Scientist: One residue stands out on this target, the Thoeris anti-defense 2-like domain-containing protein: a tyrosine among greasy neighbours, with a lysine and a serine-containing loop nearby. The binder is a nanobody, numbered sequentially along the chain.
Target sequence: MNIQEATKLAVEKGLCITRTGDELYKFMRIKPTDTPDCCIVFPSPEYERIAGKKISPGKRWNPKAEDLLADDWIVIGLET
Starting nanobody: QVQLVESGGGLVQAGGSLRLSCAASGSISYILGMGWYRQAPGKQRELVAAIFLGDDIDYADSVKGRFTLSRDNAKNTVYLQMNSLKPEDTAVYYCNVLSGREYWGQGTQVTVSS

Backbone model:
């Protein structure tokens, strides 16, 4: 789905979004928020497994134009 | 492509200080981690210090209290302040960046004389 569709569902259900077709997004999950921290970047389980420890979330996800235009967005934890 | 520009290495007397910097440039989507590894002759490359998503910093036990990692997010730059240097800190120091792939600098020599 596109980022608008994925973000709508994620906000409604309190979930994160990610991309399936990009190597970077194997390591990060994006939680959309309306707070001053903007979209929160959570480490994926794969990132924490490779790092061997818990990783604190990052703030203010800074997307590129290609992320905004992508059609491979999914909502993590969404039942089909 | 991502390019890493390392600077700040050199020769220093024991007890001295150096500040390393590493600037990442090019097509960077998002930086998941930045840090420094080092390798002395005949030894394996080891972690010195790295900063992660939530500004968590992981230090090697041998450098805790002496080295300080910091970053400038606006410049995609990480700094390593090395104080109270010892001869055993002598190594080639490598910048490392994780951003979908792992990127390495060419290395900068740090030599600590007794």
């Amino acid at each position: 789905m596109n980022i608008q569709e994925a973000t709508k569902l994620a906000v409604e259900k309190g979930l994160c979004i990610t991309r399936t077709g990009d190597e970077l997004y194997k390591f990060m999950r994006i939680k959309p928020t309306d707070t001053p921290d903007c979209c929160i970047v959570f480490p994926s389980p794969e990132y924490e497994r490779i790092a061997g420890k818990k990783i604190s979330p990052g703030k203010r996800w800074n997307p590129k134009a290609e992320d905004l235009l992508a059609d491979d967005w999914i909502v993590i934890g969404l039942e089909t | 492509q991502v390019q890493l520009v390392e600077s700040g290495g050199g020769l220093v007397q024991a007890g001295g200080s150096l500040r390393l910097s590493c600037a990442a440039s090019g097509s960077i989507s998002y930086i998941l981690g930045m840090g420094w590894y080092r390798q002395a002759p005949g030894k394996q490359r080891e972690l010195v210090a790295a900063i992660f998503l939530g500004d968590d910093i992981d230090y090697a036990d041998s450098v805790k209290g002496r080295f300080t990692l910091s970053r400038d997010n606006a410049k995609n730059t990480v700094y390593l302040q090395m104080n109270s240097l010892k001869p055993e800190d002598t190594a080639v120091y490598y910048c490392n960046v994780l951003s979908g792939r792992e990127y390495w600098g060419q290395g900068t020599q740090v030599t600590v004389s007794s």

Colleague: That tyrosine is Tyr47. In the starting model, the binder's Leu32, Phe52, Leu53 and Leu98 all pack against it. Binder Tyr30 covers target Met28 and Val41, while binder Gly54 and Asp56 hydrogen-bond to target Ser56. Structures and binding effects alike are computed here; none has been measured in a laboratory.

Scientist: The first round puts leucine in place of Ile28, in CDR1. What does the isoleucine do?

Colleague: It only grazes the target's Lys64. Predicted binding is essentially unchanged, so the starting design remains the running best. Leucine makes the same slight contact, as might be expected from a greasy residue of equal size.

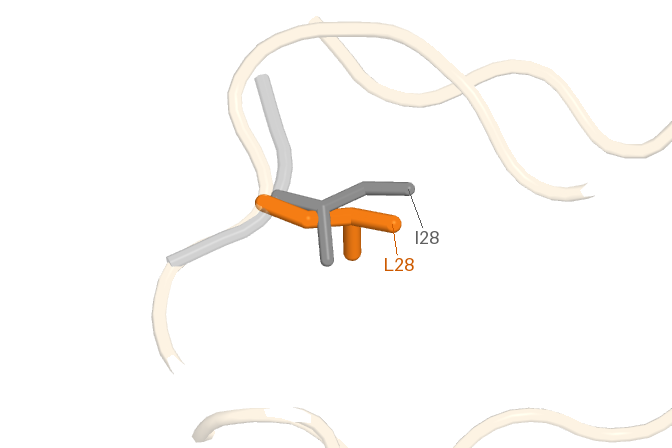
Leucine in place of Ile28, with the old side chain gray and the new one orange; no target residue, which would be blue, is close enough to be drawn. Each close-up shows one of several predicted models, with close polar atoms joined by dashes; the text goes by what most predictions agree on, which may be fewer bonds.

Scientist: Next, glutamine in place of Gly54, in CDR2. This glycine's backbone hydrogen-bonds with the backbone of target Ser56.

Colleague: The substitution scores below the running best, which stays as it is. The model gives no reliable placement for glutamine. Its long polar side chain may be hard to fit where glycine had none.

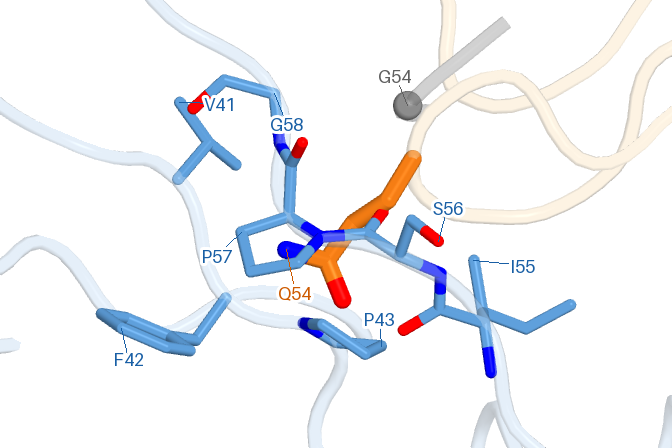
Glutamine in place of Gly54, laid onto the earlier design's pose, near target Val41, Phe42, Pro43, Ile55, Ser56, Pro57 and Gly58.

Scientist: And threonine in place of Ser29, in CDR1, which lightly touches target Leu24, Asn62 and Lys64?

Colleague: Disfavored by the calculation, and not carried forward. The predicted pose is too uncertain to read contacts from. Threonine keeps the hydroxyl, so its extra bulk is one possible cause.

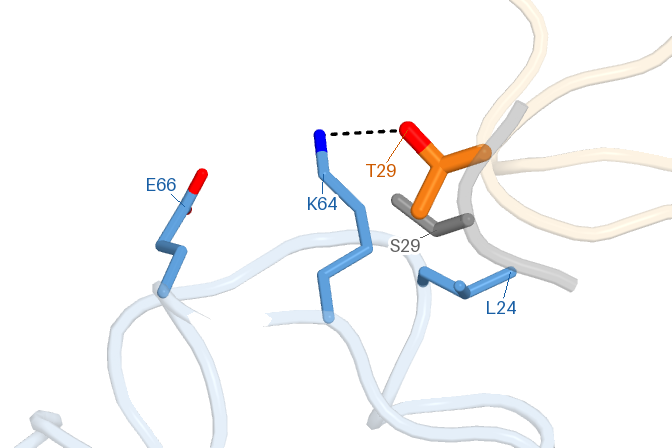
Threonine in place of Ser29, with target Leu24, Lys64 and Glu66.

Scientist: This round places aspartate at Phe52, in CDR2. The phenylalanine packs on target Tyr47, Lys53 and Ile55.

Colleague: It scores level with the running best, which is kept. Aspartate loses the Tyr47 contact but forms a salt bridge with target Lys53 and still touches Ile55. The charge pairing probably offsets the lost aromatic packing.

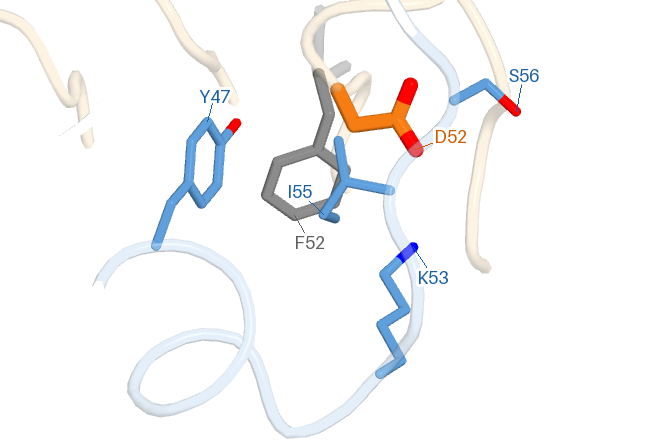
Aspartate in place of Phe52, with target Tyr47, Lys53, Ile55 and Ser56.

Scientist: Back to Ile28 and its faint contact with target Lys64. What about valine there?

Colleague: Again no real change, and the running best stands. Valine's backbone gains a hydrogen bond to Lys64, while binder Phe52 loses its packing on target Lys53. Those changes may cancel out.

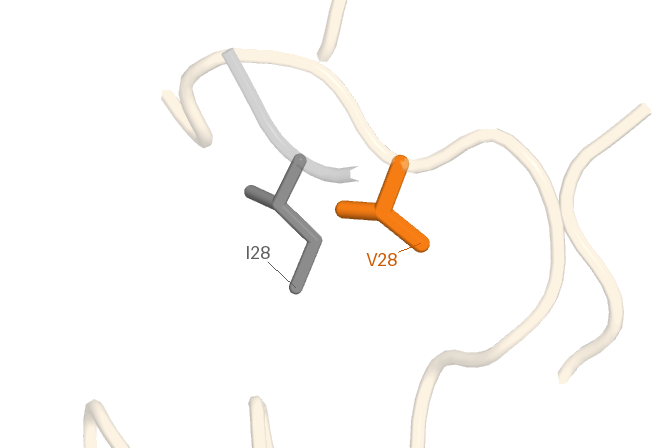
Valine in place of Ile28, with no target residue close enough to be drawn.

Scientist: Then phenylalanine in place of Leu32, in CDR1. That leucine packs on target Leu24, Phe27, Met28 and Tyr47, and its backbone hydrogen-bonds to Tyr47.

Colleague: The modelled interface deteriorates, so Leu32 stays. No dependable pose emerges for phenylalanine. The larger ring may not fit among so many neighbours.

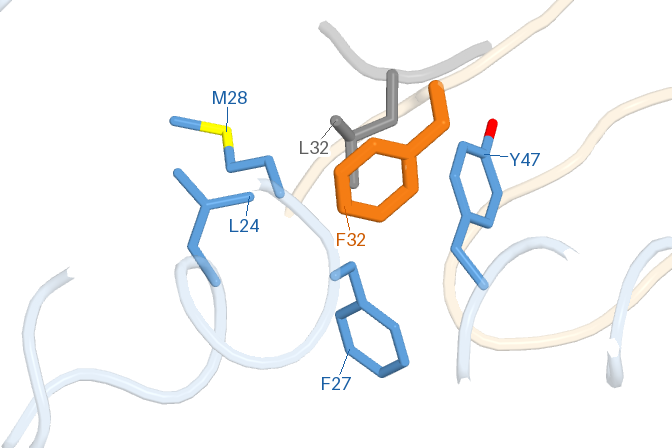
Phenylalanine in place of Leu32, with target Leu24, Phe27, Met28 and Tyr47.

Scientist: In CDR3, isoleucine replaces Leu98, which packs on target Tyr47.

Colleague: Predicted binding is reduced, and the substitution is dropped. The model is unsure where isoleucine sits. Size and greasiness barely change, so side-chain shape may matter, but the contacts cannot confirm it.

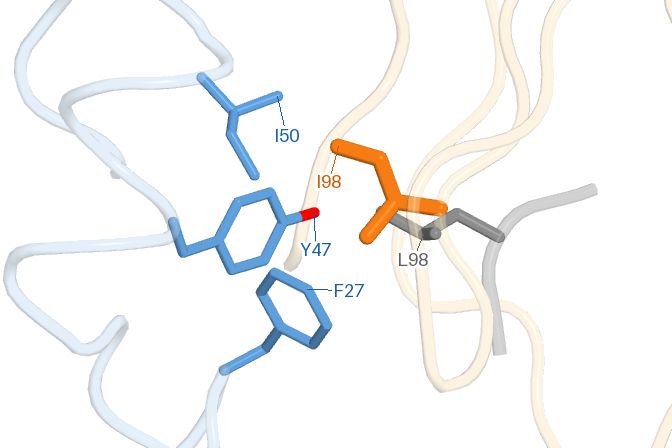
Isoleucine in place of Leu98, with target Phe27, Tyr47 and Ile50.

Scientist: Ile28 once more, still just brushing target Lys64, now with asparagine.

Colleague: This one falls below the running best and is set aside. Asparagine has no trustworthy placement. Leucine and valine are tolerated here, so the likely problem is polarity, though such a slight target contact hardly explains it.

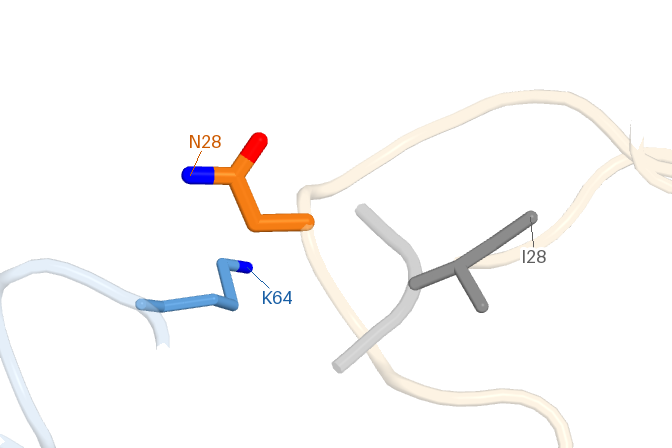
Asparagine in place of Ile28, laid onto the earlier design's pose, with target Lys64.

Scientist: Next comes glutamate in place of Gly100, in CDR3, which lightly touches target Glu23, Leu24 and Phe27.

Colleague: It scores above the running best and replaces it. Glutamate packs on Glu23 and Leu24, while Tyr30 loses target Met28 and Phe52 loses target Lys53. Extra side-chain reach may help, but an acid beside the target's own acid is not an obvious match, and the contacts leave the gain largely unexplained.

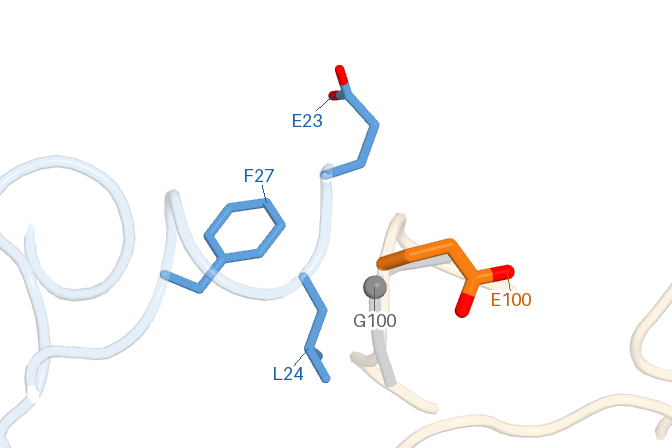
Glutamate in place of Gly100, with target Glu23, Leu24 and Phe27.

Scientist: With Glu100 in place, tyrosine is substituted for Asp58, in CDR2. The aspartate forms a salt bridge with target Lys53.

Colleague: Disfavored, so the Glu100 design carries on. The tyrosine's position is not predicted with confidence. Tyrosine has no negative charge to pair with the lysine, which probably contributes.

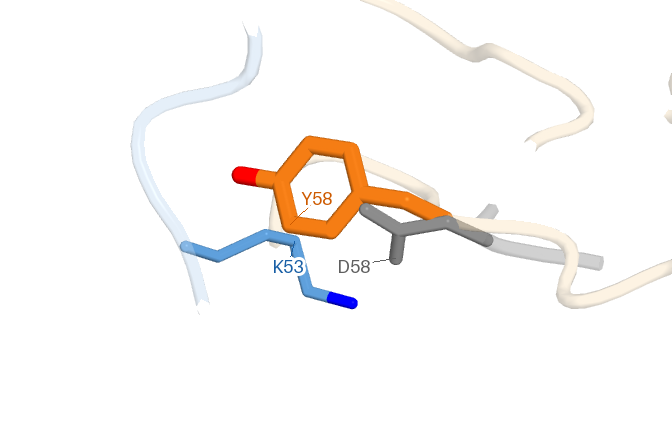
Tyrosine in place of Asp58, with target Lys53.

Scientist: What of phenylalanine in place of Leu53, in CDR2? The leucine packs on target Val41, Pro43, Tyr47 and Ile55.

Colleague: Predicted binding is much reduced, and Leu53 is retained. The model cannot place the ring convincingly. Leucine seems to suit this greasy patch, and the bulkier aromatic may be too large for it.

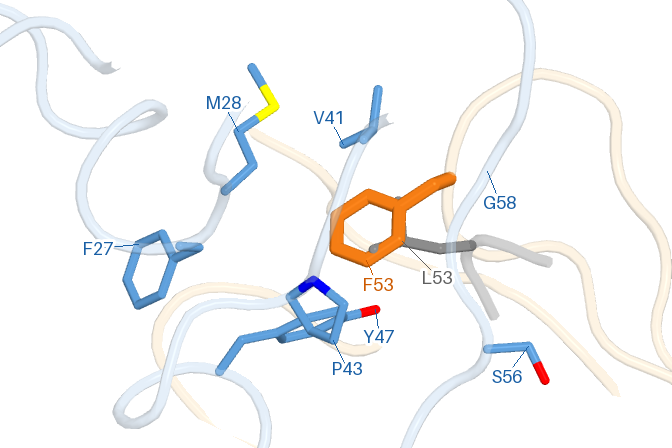
Phenylalanine in place of Leu53, with target Phe27, Met28, Val41, Pro43, Tyr47, Ser56 and Gly58.

Scientist: Gly54 returns, with its backbone hydrogen bond to target Ser56. This time the substitution is alanine.

Colleague: Favored by the calculation: the running best now carries Ala54 and Glu100. Alanine lightly touches target Ser56, Pro57 and Gly58. Gly54's hydrogen bond is no longer seen, nor is the one from binder Asp56 to the Ser56 side chain. A small methyl may fit where glutamine does not, though light contacts alone hardly account for the gain.

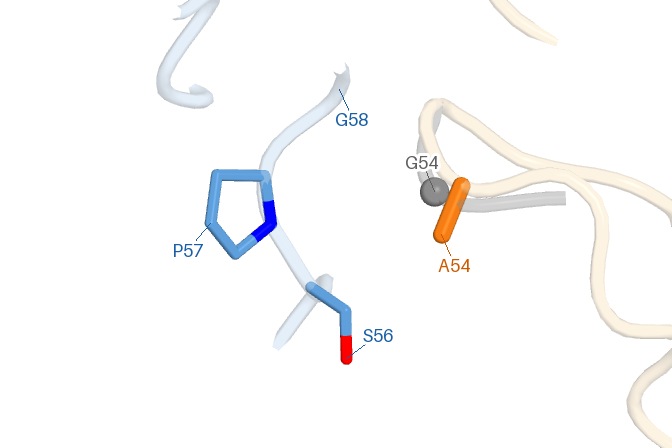
Alanine in place of Gly54, with target Ser56, Pro57 and Gly58.

Scientist: Now tyrosine in place of Phe52, which packs on target Tyr47, Lys53 and Ile55.

Colleague: It ranks lower, so Phe52 remains. Tyrosine hydrogen-bonds to Lys53 and keeps Ile55, but the whole pose shifts. Tyr30 gains target Glu23 and Phe27 and loses Asn62; Tyr37 gains a hydrogen bond to Lys53; Leu32 loses Leu24; and Asp58 loses its salt bridge with Lys53. That lost charge pairing may outweigh the new hydrogen bonds.

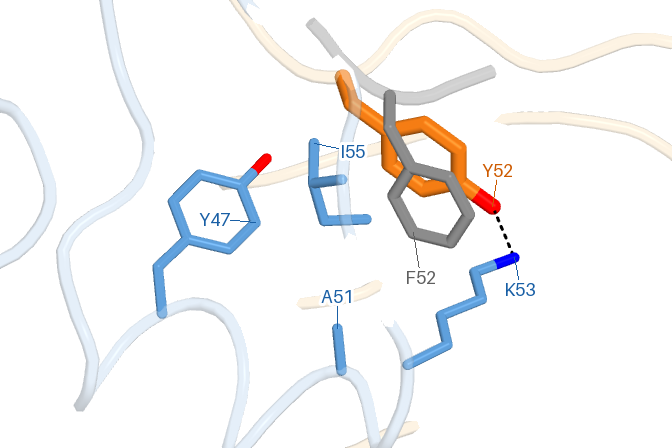
Tyrosine in place of Phe52, with target Tyr47, Ala51, Lys53 and Ile55.

Scientist: In CDR1, threonine replaces Gly33, which barely meets target Tyr47.

Colleague: The modelled interface improves, and Thr33 joins the running best. Threonine hydrogen-bonds to Tyr47, a plausible source of the gain, although Tyr30 loses its packing on target Asn62.

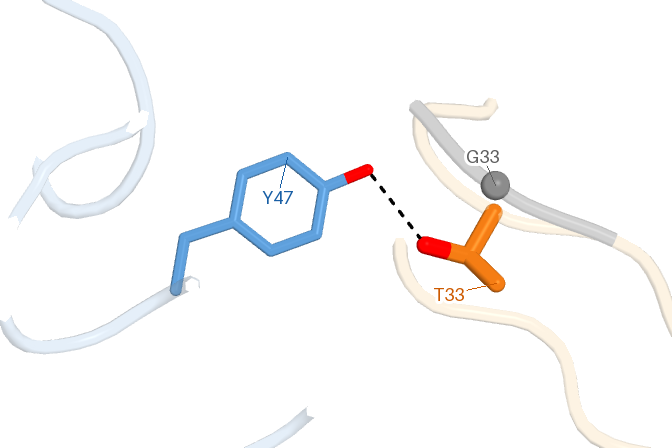
Threonine in place of Gly33, with target Tyr47.

Scientist: Phe52 again, now packing on target Tyr47, Ala51, Lys53 and Ile55. What does valine do?

Colleague: It scores far below the running best and is rejected. No clear pose is predicted. Valine is smaller than phenylalanine and, unlike aspartate, has no charge to offer Lys53, so it probably replaces too little.

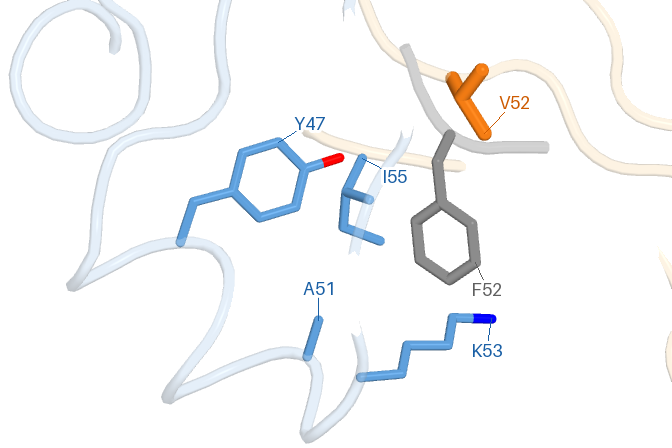
Valine in place of Phe52, with target Tyr47, Ala51, Lys53 and Ile55.

Scientist: And glycine in place of Ser29, whose backbone now hydrogen-bonds to target Lys64?

Colleague: About level, so Ser29 is kept. Glycine holds no lasting contact with the target, Phe52 loses Ala51, and binder Glu102 loses target Ile50. The calculation shows no net cost for these losses, suggesting that the serine contributes little.

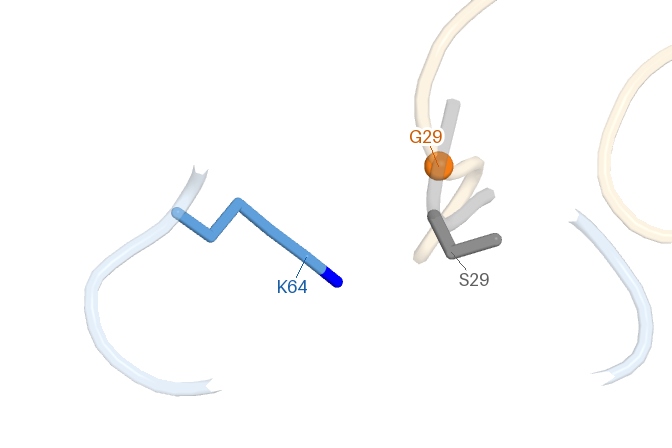
Glycine in place of Ser29, with target Lys64.

Scientist: Position 33 comes up again: isoleucine in place of Thr33, which hydrogen-bonds to target Tyr47.

Colleague: Predicted binding is improved, and Ile33 is carried forward. Isoleucine packs on Tyr47 and Ala51. Leu53's backbone gains a hydrogen bond to Tyr47 and Leu98 gains Ile50, while Ser29's backbone bond to Lys64 and Glu102's contact with Ile50 disappear. Greasy packing apparently more than makes up for the lost threonine hydrogen bond.

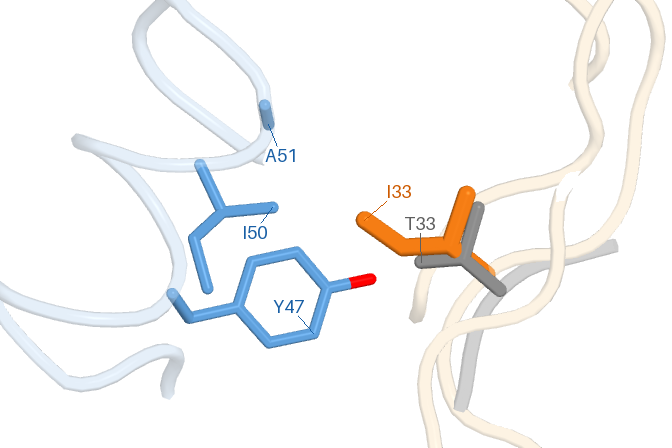
Isoleucine in place of Thr33, with target Tyr47, Ile50 and Ala51.

Scientist: So which design ends up best?

Colleague: The one from that round, with Ile33, Ala54 and Glu100 in place of three glycines. It scores far above the starting design, with moderate confidence in its predicted interface.
Final nanobody: QVQLVESGGGLVQAGGSLRLSCAASGSISYILIMGWYRQAPGKQRELVAAIFLADDIDYADSVKGRFTLSRDNAKNTVYLQMNSLKPEDTAVYYCNVLSEREYWGQGTQVTVSS

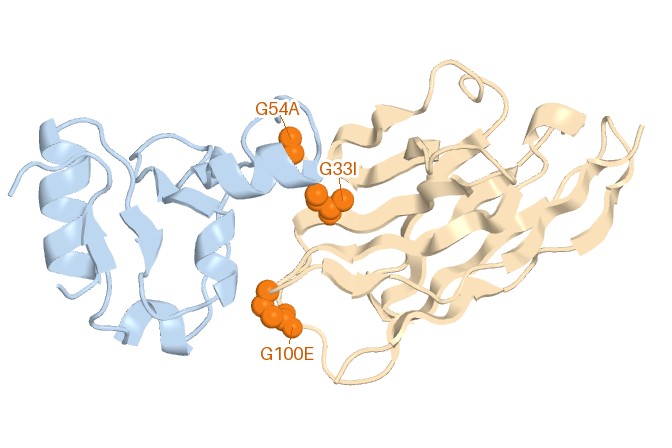
The whole final complex, with the target pale blue, the binder pale orange and the side chains that differ from the start shown as orange spheres.

Scientist: What does this target want from a binder?

Colleague: The predictions favor a greasy cluster around target Tyr47: leucine at binder positions 32, 53 and 98, and isoleucine at 33. Phenylalanine at 32 or 53 is disfavored, as is isoleucine at 98. Beside target Lys53, they favor keeping Asp58 for its charge. Phe52 also stays; aspartate there is tolerated in the starting design, whereas tyrosine is worse and valine much worse.

Near target Ser56, something small suits position 54: alanine over glycine, but not glutamine. Glutamate at 100 helps for reasons the contacts leave unclear. At the edge by target Lys64, position 28 accepts greasy residues but not asparagine, and position 29 tolerates glycine but not threonine; neither offers a gain in these rounds.